The target was a bacterial response regulator.

Target sequence: MPHLSSMDSTRRSYIAIIDDDESVCRSMSRLLRAAHLHPVSYPSAEALLTDTKRPKFDCLVLDIQLPGMSGLDLRRRLSAFKDATPVVFITAHDDPEMRSQAEASGCAGYFRKTDSGAEVLAAIRRTIGVDDPERSKSGERPVADLRMSKAPPRKPG

Starting minibinder sequence: MSSFVRRLFREISRRGRSYEAIKEFLANNDDADEVVRELLEEADRRGNDEAISLIWQALLYLDRQQ

Here is the predicted structure of the unmutated complex.
């Protein structure tokens, strides 16, 4: 029997992107696929809720300002259905009251659309337990170890 | 990974002007999807969060120009 104890290595991490802006959906999908995640985009909360063939998502990237049901309303509905899928919010408008409501919902992150690519990816990774460890970053540079240490006088030897 | 992509990625990692260089590169590349994938994979492989964000911002900008 083969010992593939890393069953997680064959498991796909599905990320829902709910945003009515097709440019955000396309750009985020490109980012997530390059990070070896499996994005599925929805143009509305209703489209997500009515998709009977959707995979079990490991994280939702959720626009707060959606036409129809808002992202906060969607989060509340999912909670009422006992769906504990983690949520990372994105927004075009960083309103302190909306931020407070999003954080009170227990979200995994809250970011502006204009400046959040790596932050959203990092939040998704923390949320799904696939933190990109330093090992997958094989380009770990040699410590810019300053002058090799010998700056301080060592023992009087 | 092509030497050109590697060099562009190095410039991305070093510069505040990298955003403009990324935008120009992506706007002038006929096969932008493959180049984007290679750039993002390399940035992620290196753990270069700044490059990831710059590439994503450039993608959003260019996609909205259509």
């Amino acid at each position: 029997m083969p010992h593939l104890s890393s069953m997680d290595s064959t498991r796909r991490s599905y990320i829902a992107i709910i945003d009515d802006d097709e440019s955000v959906c396309r750009s985020m999908s490109r980012l997530l696929r390059a990070a070896h995640l499996h994005p599925v985009s929805y143009p509305s909360a209703e489209a997500l809720l009515t998709d009977t063939k959707r995979p079990k998502f490991d994280c939702l990237v959720l626009d707060i300002q959606l036409p129809g049901m808002s992202g906060l309303d969607l989060r509340r509905r999912l909670s009422a259905f006992k769906d504990a899928t983690p949520v990372v919010f994105i927004t075009a408008h960083d309103d302190p009251e909306m931020r407070s409501q999003a954080e009170a919902s227990g979200c995994a992150g809250y970011f502006r659309k204009t400046d959040s690519g790596a932050e959203v990816l990092a939040a998704i990774r923390r949320t799904i337990g696939v933190d990109d460890p330093e090992r997958s970053k094989s380009g770990e540079r040699p410590v810019a170890d300053l002058r090799m240490s010998k700056a301080p006088p060592r023992k009087p030897g | 990974m092509s030497s050109f992509v590697r060099r562009l990625f190095r410039e991305i990692s070093r510069r505040g002007r990298s955003y403009e260089a990324i935008k120009e590169f992506l706007a002038n590349n006929d096969d932008a999807d493959e180049v984007v994938r290679e750039l993002l994979e390399e940035a992620d492989r290196r753990g270069n969060d700044e490059a990831i964000s710059l590439i994503w911002q450039a993608l959003l900008y260019l996609d909205r120009q259509q």

All structures described here, and all gains, losses and neutral effects, were computed rather than measured.

The first design introduced D44L into the starting binder, which served as the baseline. The swap was predicted to weaken binding. Asp44, on the binder's third helix, had formed a salt bridge with target Arg125. Leucine has no charge with which to pair with an arginine, and the variant could not be placed reliably on the target. This baseline may have depended on the bridge to hold its position.

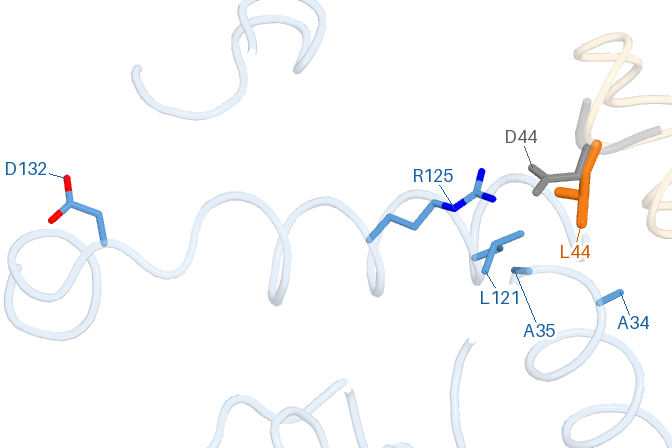
The D44L swap, with the old side chain in gray, the new one in orange and target residues, including Leu121 and Arg125, in blue. Dashes in these pictures mark polar contacts in a single prediction; the text goes by what most predictions agree on, which may be fewer bonds.

The L40S and L59Y form of the binder was expected to grip the target far less tightly. Binder Leu40, on helix 3, had rested against target Leu31 and Ala34, while Leu59, on helix 4, had only grazed target Ser27 and Arg30. No dependable arrangement of the complex emerged. Serine may have sacrificed a nonpolar contact, or tyrosine may have crowded the interface, but the two effects could not be separated.

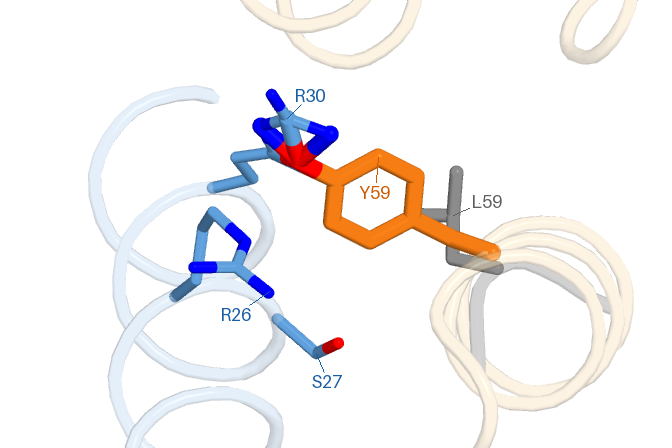
The L59Y swap beside target Arg26, Ser27 and Arg30.

Relative to the baseline, E41Y with W56L made the modelled interaction far weaker. Binder Glu41, on helix 3, had touched target Ala34. Trp56, on binder helix 4, had lain against target Ser27, Met28, Leu31, Ser116 and Gly117, joining two separate stretches of the target chain. The variant had no well-defined position on the target. Leucine cannot cover the area of an indole ring, which made W56L the likelier cause, although it was not tested alone.

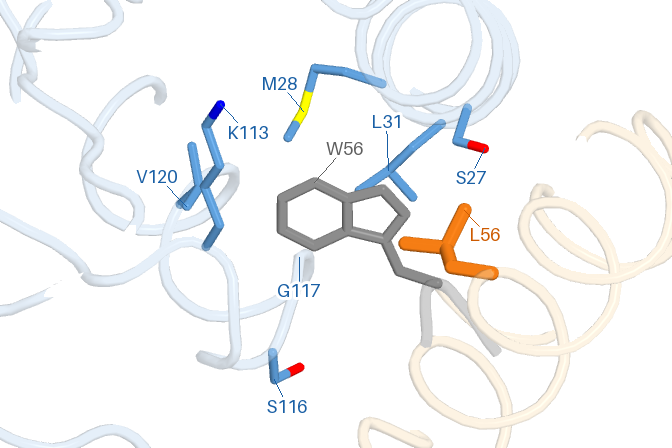
The W56L swap among target Ser27, Met28, Leu31, Ser116 and Gly117.

For the binder carrying D44R, the computed association was strongly disfavored relative to the baseline. The swap reversed the charge that had paired with target Arg125, and no convincing complex was found. A plausible reading was that repulsion between two arginines had replaced an attraction, which would also account for a larger penalty than neutral leucine had incurred.

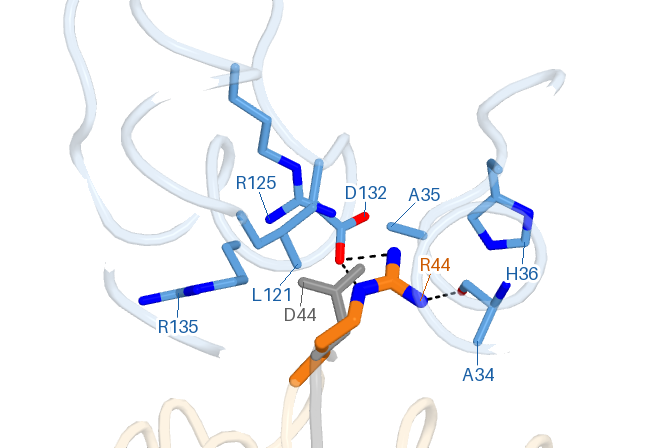
The D44R swap near target Leu121, Arg125 and Arg135.

Carrying D33S and L60F, the design was predicted to be a much weaker binder than the baseline. Asp33, on binder helix 3, had made a salt bridge with target Arg30, and Leu60, on helix 4, had fitted against target Ser23 and Val24. After the swaps, the binder's placement was uncertain. The lost charge, the bulkier ring or both could have been responsible.

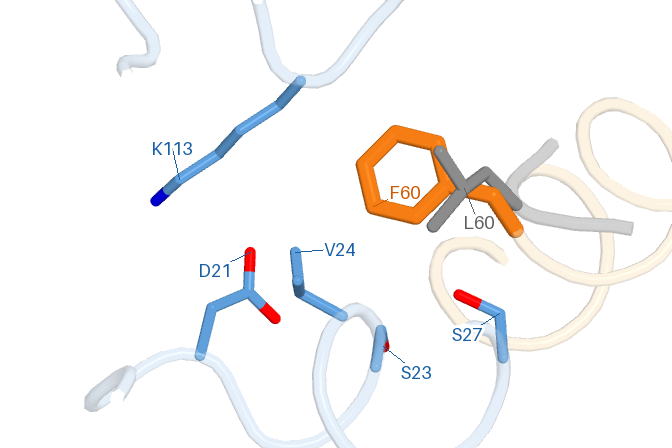
The L60F swap beside target Ser23, Val24 and Ser27.

D44Y was computed to weaken binding greatly. The binder again lost its salt bridge to target Arg125 and had no trustworthy bound position. Tyrosine and leucine are both uncharged, so charge alone could not explain why tyrosine fared worse. Its large ring may also have been difficult to accommodate.

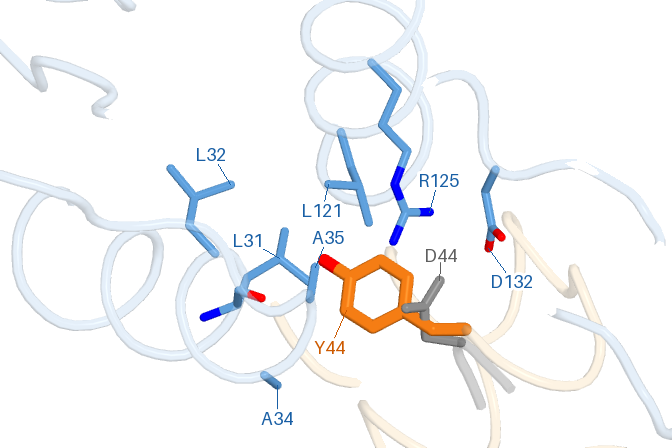
The D44Y variant laid onto the baseline's pose, near target Ala35, Leu121 and Arg125.

The L40F and R64F form of the binder was predicted to grip the target less tightly. Binder Phe40 retained the leucine's contacts with target Leu31 and Ala34 and also reached Arg30. On helix 4, however, Arg64 had formed a salt bridge with target Asp21, whereas Phe64 merely brushed target Ser23. Neighboring binder Asp63 also lost its hydrogen bond to that serine. These polar losses may have outweighed any added packing, though neither swap was isolated.

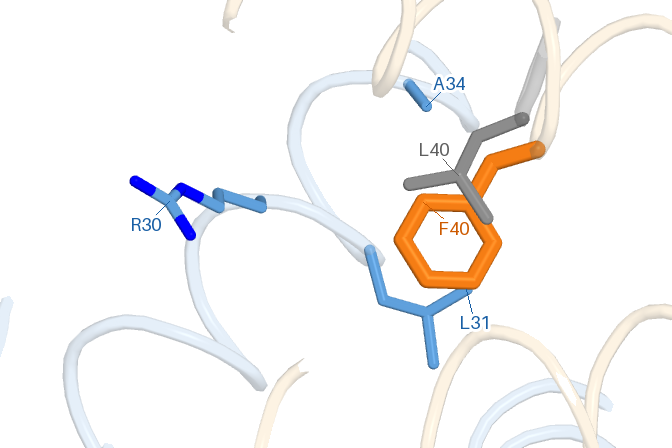
The L40F swap beside target Arg30, Leu31 and Ala34.

Relative to the baseline, L40W made the computed interaction much weaker. Leucine had sat against target Leu31 and Ala34, but with tryptophan the binder could not be positioned with any certainty. Both side chains are hydrophobic, so size was the probable difficulty: where two helices lie close together, a large ring can hold them apart.

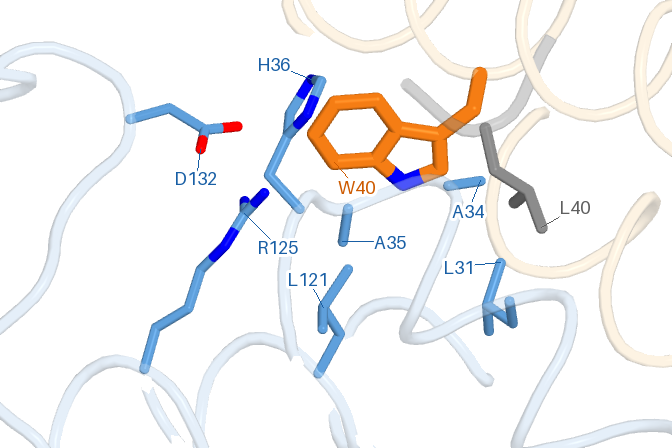
The L40W swap near target Leu31, Ala34, Ala35 and Leu121.

For the binder carrying A32Q, the predicted association was strongly favored over the baseline. Ala32, in the binder loop before helix 3, had made no consistent contact, whereas the longer glutamine formed a hydrogen bond with target Arg30. The binder also shifted, bringing its Val36 against target Ala34 and its Leu40 against target Ala35 and Leu121, while its Glu41 left Ala34. The gain probably reflected both the new bond and a better seating of helix 3. A32Q was carried forward in the new baseline.

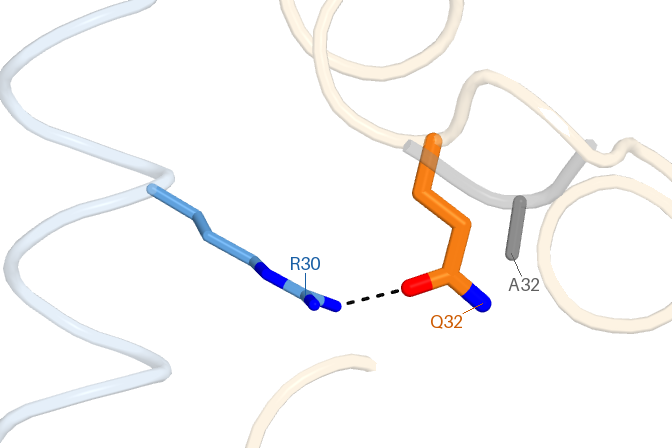
The A32Q swap beside target Arg30.

Carrying L40D, the design was expected to be a far weaker binder than this baseline. Binder Leu40 had been surrounded by target Leu31, Ala34, Ala35 and Leu121, and with aspartate no reliable complex was obtained. Burying a carboxylate strips it of water, and these nonpolar neighbors presumably offered nothing in compensation.

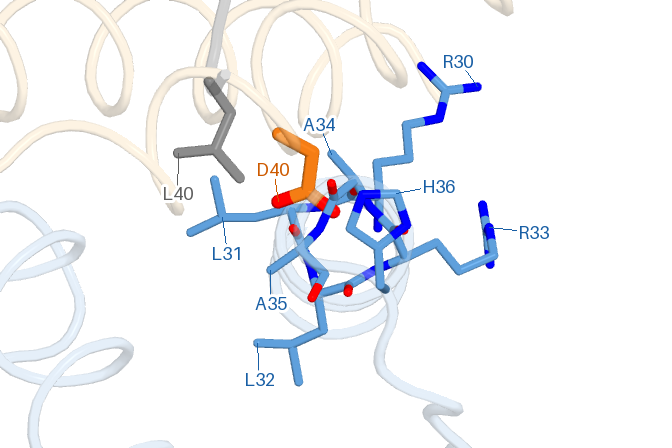
The L40D variant laid onto the baseline's pose, near target Leu31, Ala34 and Ala35.

R64K had essentially no predicted effect on binding. Binder Arg64 had paired with target Asp21 and leaned on Ser23, and lysine kept only the salt bridge. Elsewhere, binder Leu59 gained contact with target Leu31, and binder Asp63 with target Ser27. Either positive side chain appeared adequate here, and the baseline retained arginine.

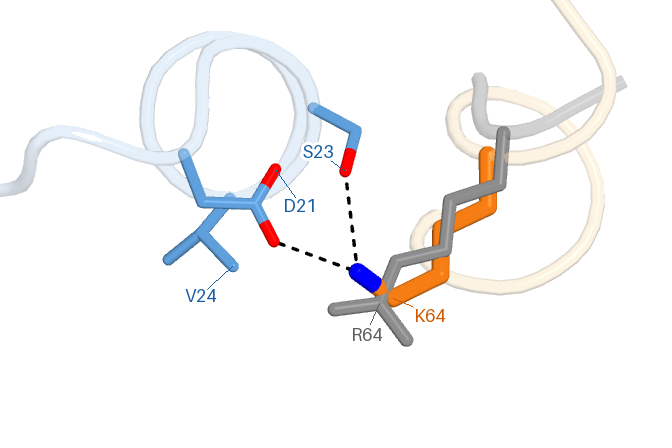
The R64K swap beside target Asp21, Ser23 and Val24.

The L40V and D63L form of the binder was modelled as gripping the target more tightly. The smaller Val40 kept contact with target Ala34 but drew away from Leu31, Ala35 and Leu121. Asp63, on binder helix 4, had made salt bridges with target Arg26 and Arg30 and hydrogen bonds with Ser23 and Ser27; leucine simply lay against Arg26 and Ser27. Binder Leu60 also lost contact with target Ser27.

These changes were mostly losses and did not readily explain the gain. Leucine may have been cheaper to remove from water than aspartate, and arginine does offer a nonpolar stem for packing, but neither swap could be credited alone. Both entered the baseline.

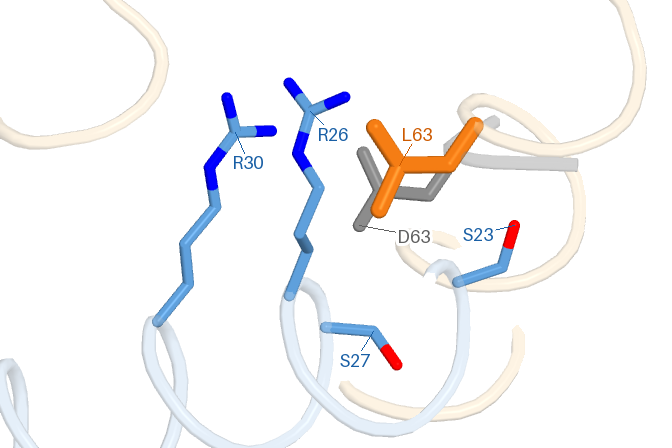
The D63L swap among target Ser23, Arg26, Ser27 and Arg30.

Relative to that baseline, R37K with Q57T made the predicted interaction far weaker. Arg37, on binder helix 3, had rested on target Ala34. Gln57, on helix 4, had lain against target Thr114 and formed a hydrogen bond with its backbone. The variant's position was unresolved. Threonine may have been too short to reach that backbone, although a cost from the lysine could not be excluded.

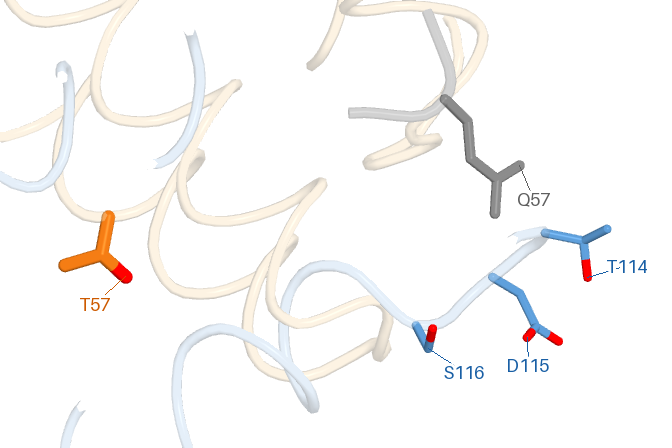
The Q57T swap laid onto the baseline's pose, beside target Thr114, Asp115 and Ser116.

For the binder carrying L59F, the modelled association was heavily disfavored relative to the baseline. Binder Leu59 had sat against target Ser27, and phenylalanine left no credible bound arrangement. The target helix probably passed too close to admit a rigid aromatic ring, an interpretation consistent with the earlier design containing L59Y.

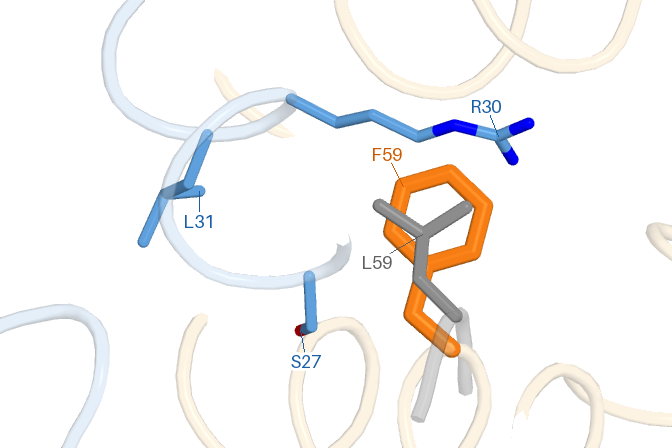
The L59F swap beside target Ser27, Arg30 and Leu31.

Carrying Q57P, the design was computed to be a much weaker binder than the baseline. The swap removed the glutamine that had bonded to the backbone of target Thr114, and the complex became poorly defined. Proline also lacks the amide hydrogen needed for helical hydrogen bonding, so it may have distorted binder helix 4 immediately beside Trp56.

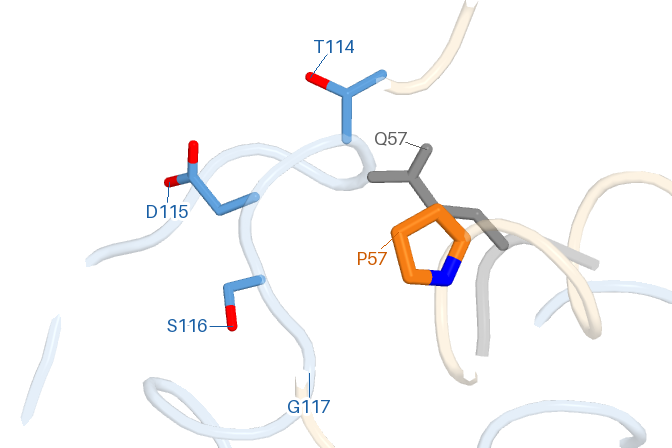
The Q57P swap near target Thr114, Asp115, Ser116 and Gly117.

I55V was predicted to weaken binding severely. Ile55, on binder helix 4, had made only glancing contact with target Leu31, yet removing a single methyl group left the binder without a dependable placement. The contacts did not explain so large an effect. One possibility was that isoleucine supported the binder's own fold.

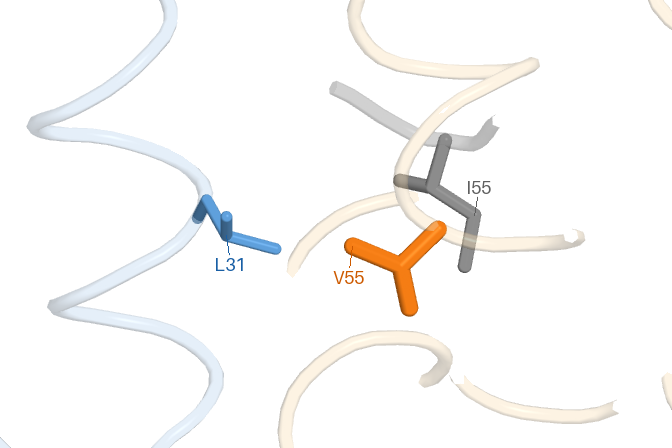
The I55V variant laid onto the baseline's pose, beside target Leu31.

The D44L form of the current baseline was expected to grip the target about as tightly. The salt bridge to target Arg125 disappeared, and Leu44 only skimmed target Leu121 and Arg125. Meanwhile, binder Gln32 gained a backbone hydrogen bond to target Arg30, and binder Val36 settled against the same arginine. The swap had been unfavorable in the starting binder, so the intervening changes had perhaps made the bridge dispensable. Asp44 was retained.

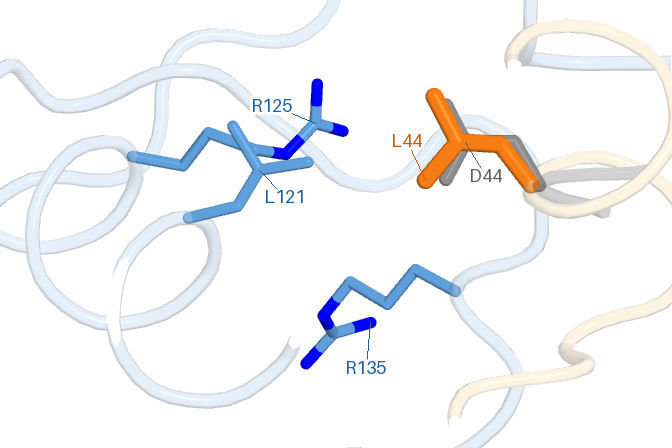
The D44L swap near target Leu121, Arg125 and Arg135.

Relative to the baseline, E41D made the computed interaction stronger. Glu41, on binder helix 3, had scarcely reached target His36, and the shorter aspartate made only marginal contact with target Ala34 and His36. Farther away, binder Gln32 gained a backbone hydrogen bond to target Arg30, but that bond had also appeared with D44L without a net benefit. The contacts therefore left the improvement largely unexplained. E41D was kept.

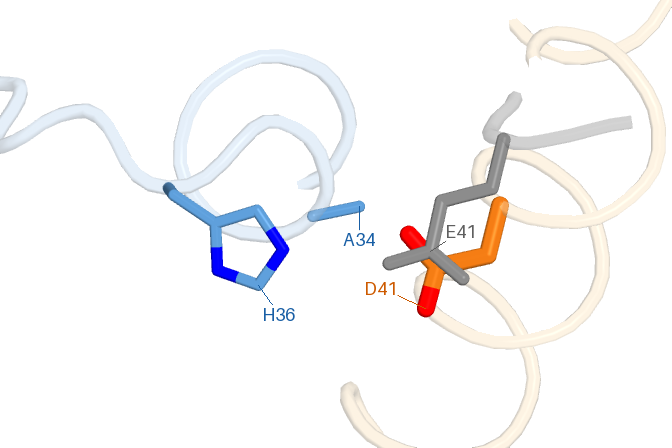
The E41D swap beside target Ala34 and His36.

The best design overall combined A32Q, L40V, E41D and D63L, and was predicted to bind far better than the starting binder, with a confidently modelled interface.

Final sequence: MSSFVRRLFREISRRGRSYEAIKEFLANNDDQDEVVRELVDEADRRGNDEAISLIWQALLYLLRQQ

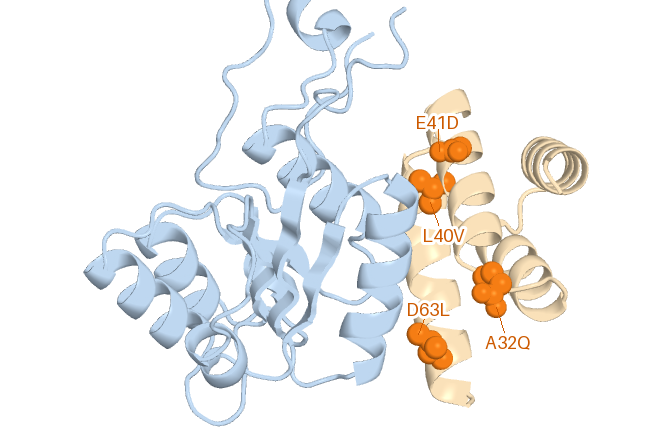
The whole final complex, with the target in pale blue, the binder in pale orange and the side chains changed by A32Q, L40V, E41D and D63L as orange spheres.

The predictions favored a binder that presented two helices and a polar loop to this target. On helix 4, a broad aromatic side chain, Trp56, spanned target Ser27, Met28, Leu31, Lys113, Ser116 and Gly117, while leucines at binder positions 59, 60 and 63 followed the target helix from Ser23 to Arg30. Binder Asp49 and Ile52 covered target Ala118, and the polar side chains of binder Ser53 and Gln57 bonded to the target backbone at Gly117, Ala118 and Thr114. On helix 3, Val36, Arg37 and Val40 gathered around target Ala34, with a modest aliphatic side chain suiting position 40 and aspartate preferred to glutamate at 41.

Around this core, the favored design met the target's charges with polar partners: Asp31, Gln32 and Asp33 for target Arg30, a positive residue at 64 for target Asp21, and Asp44 for target Arg125, although leucine was tolerated at 44 in an improved binder. The clearest single gain came from glutamine at 32. The predictions argued against tryptophan or aspartate at binder position 40, arginine or tyrosine at 44, valine at 55, proline at 57 and an aromatic ring at 59. Less certainly, since the evidence came from paired swaps, they also discouraged shrinking Trp56, enlarging Leu60 or removing the charges at 33 and 64.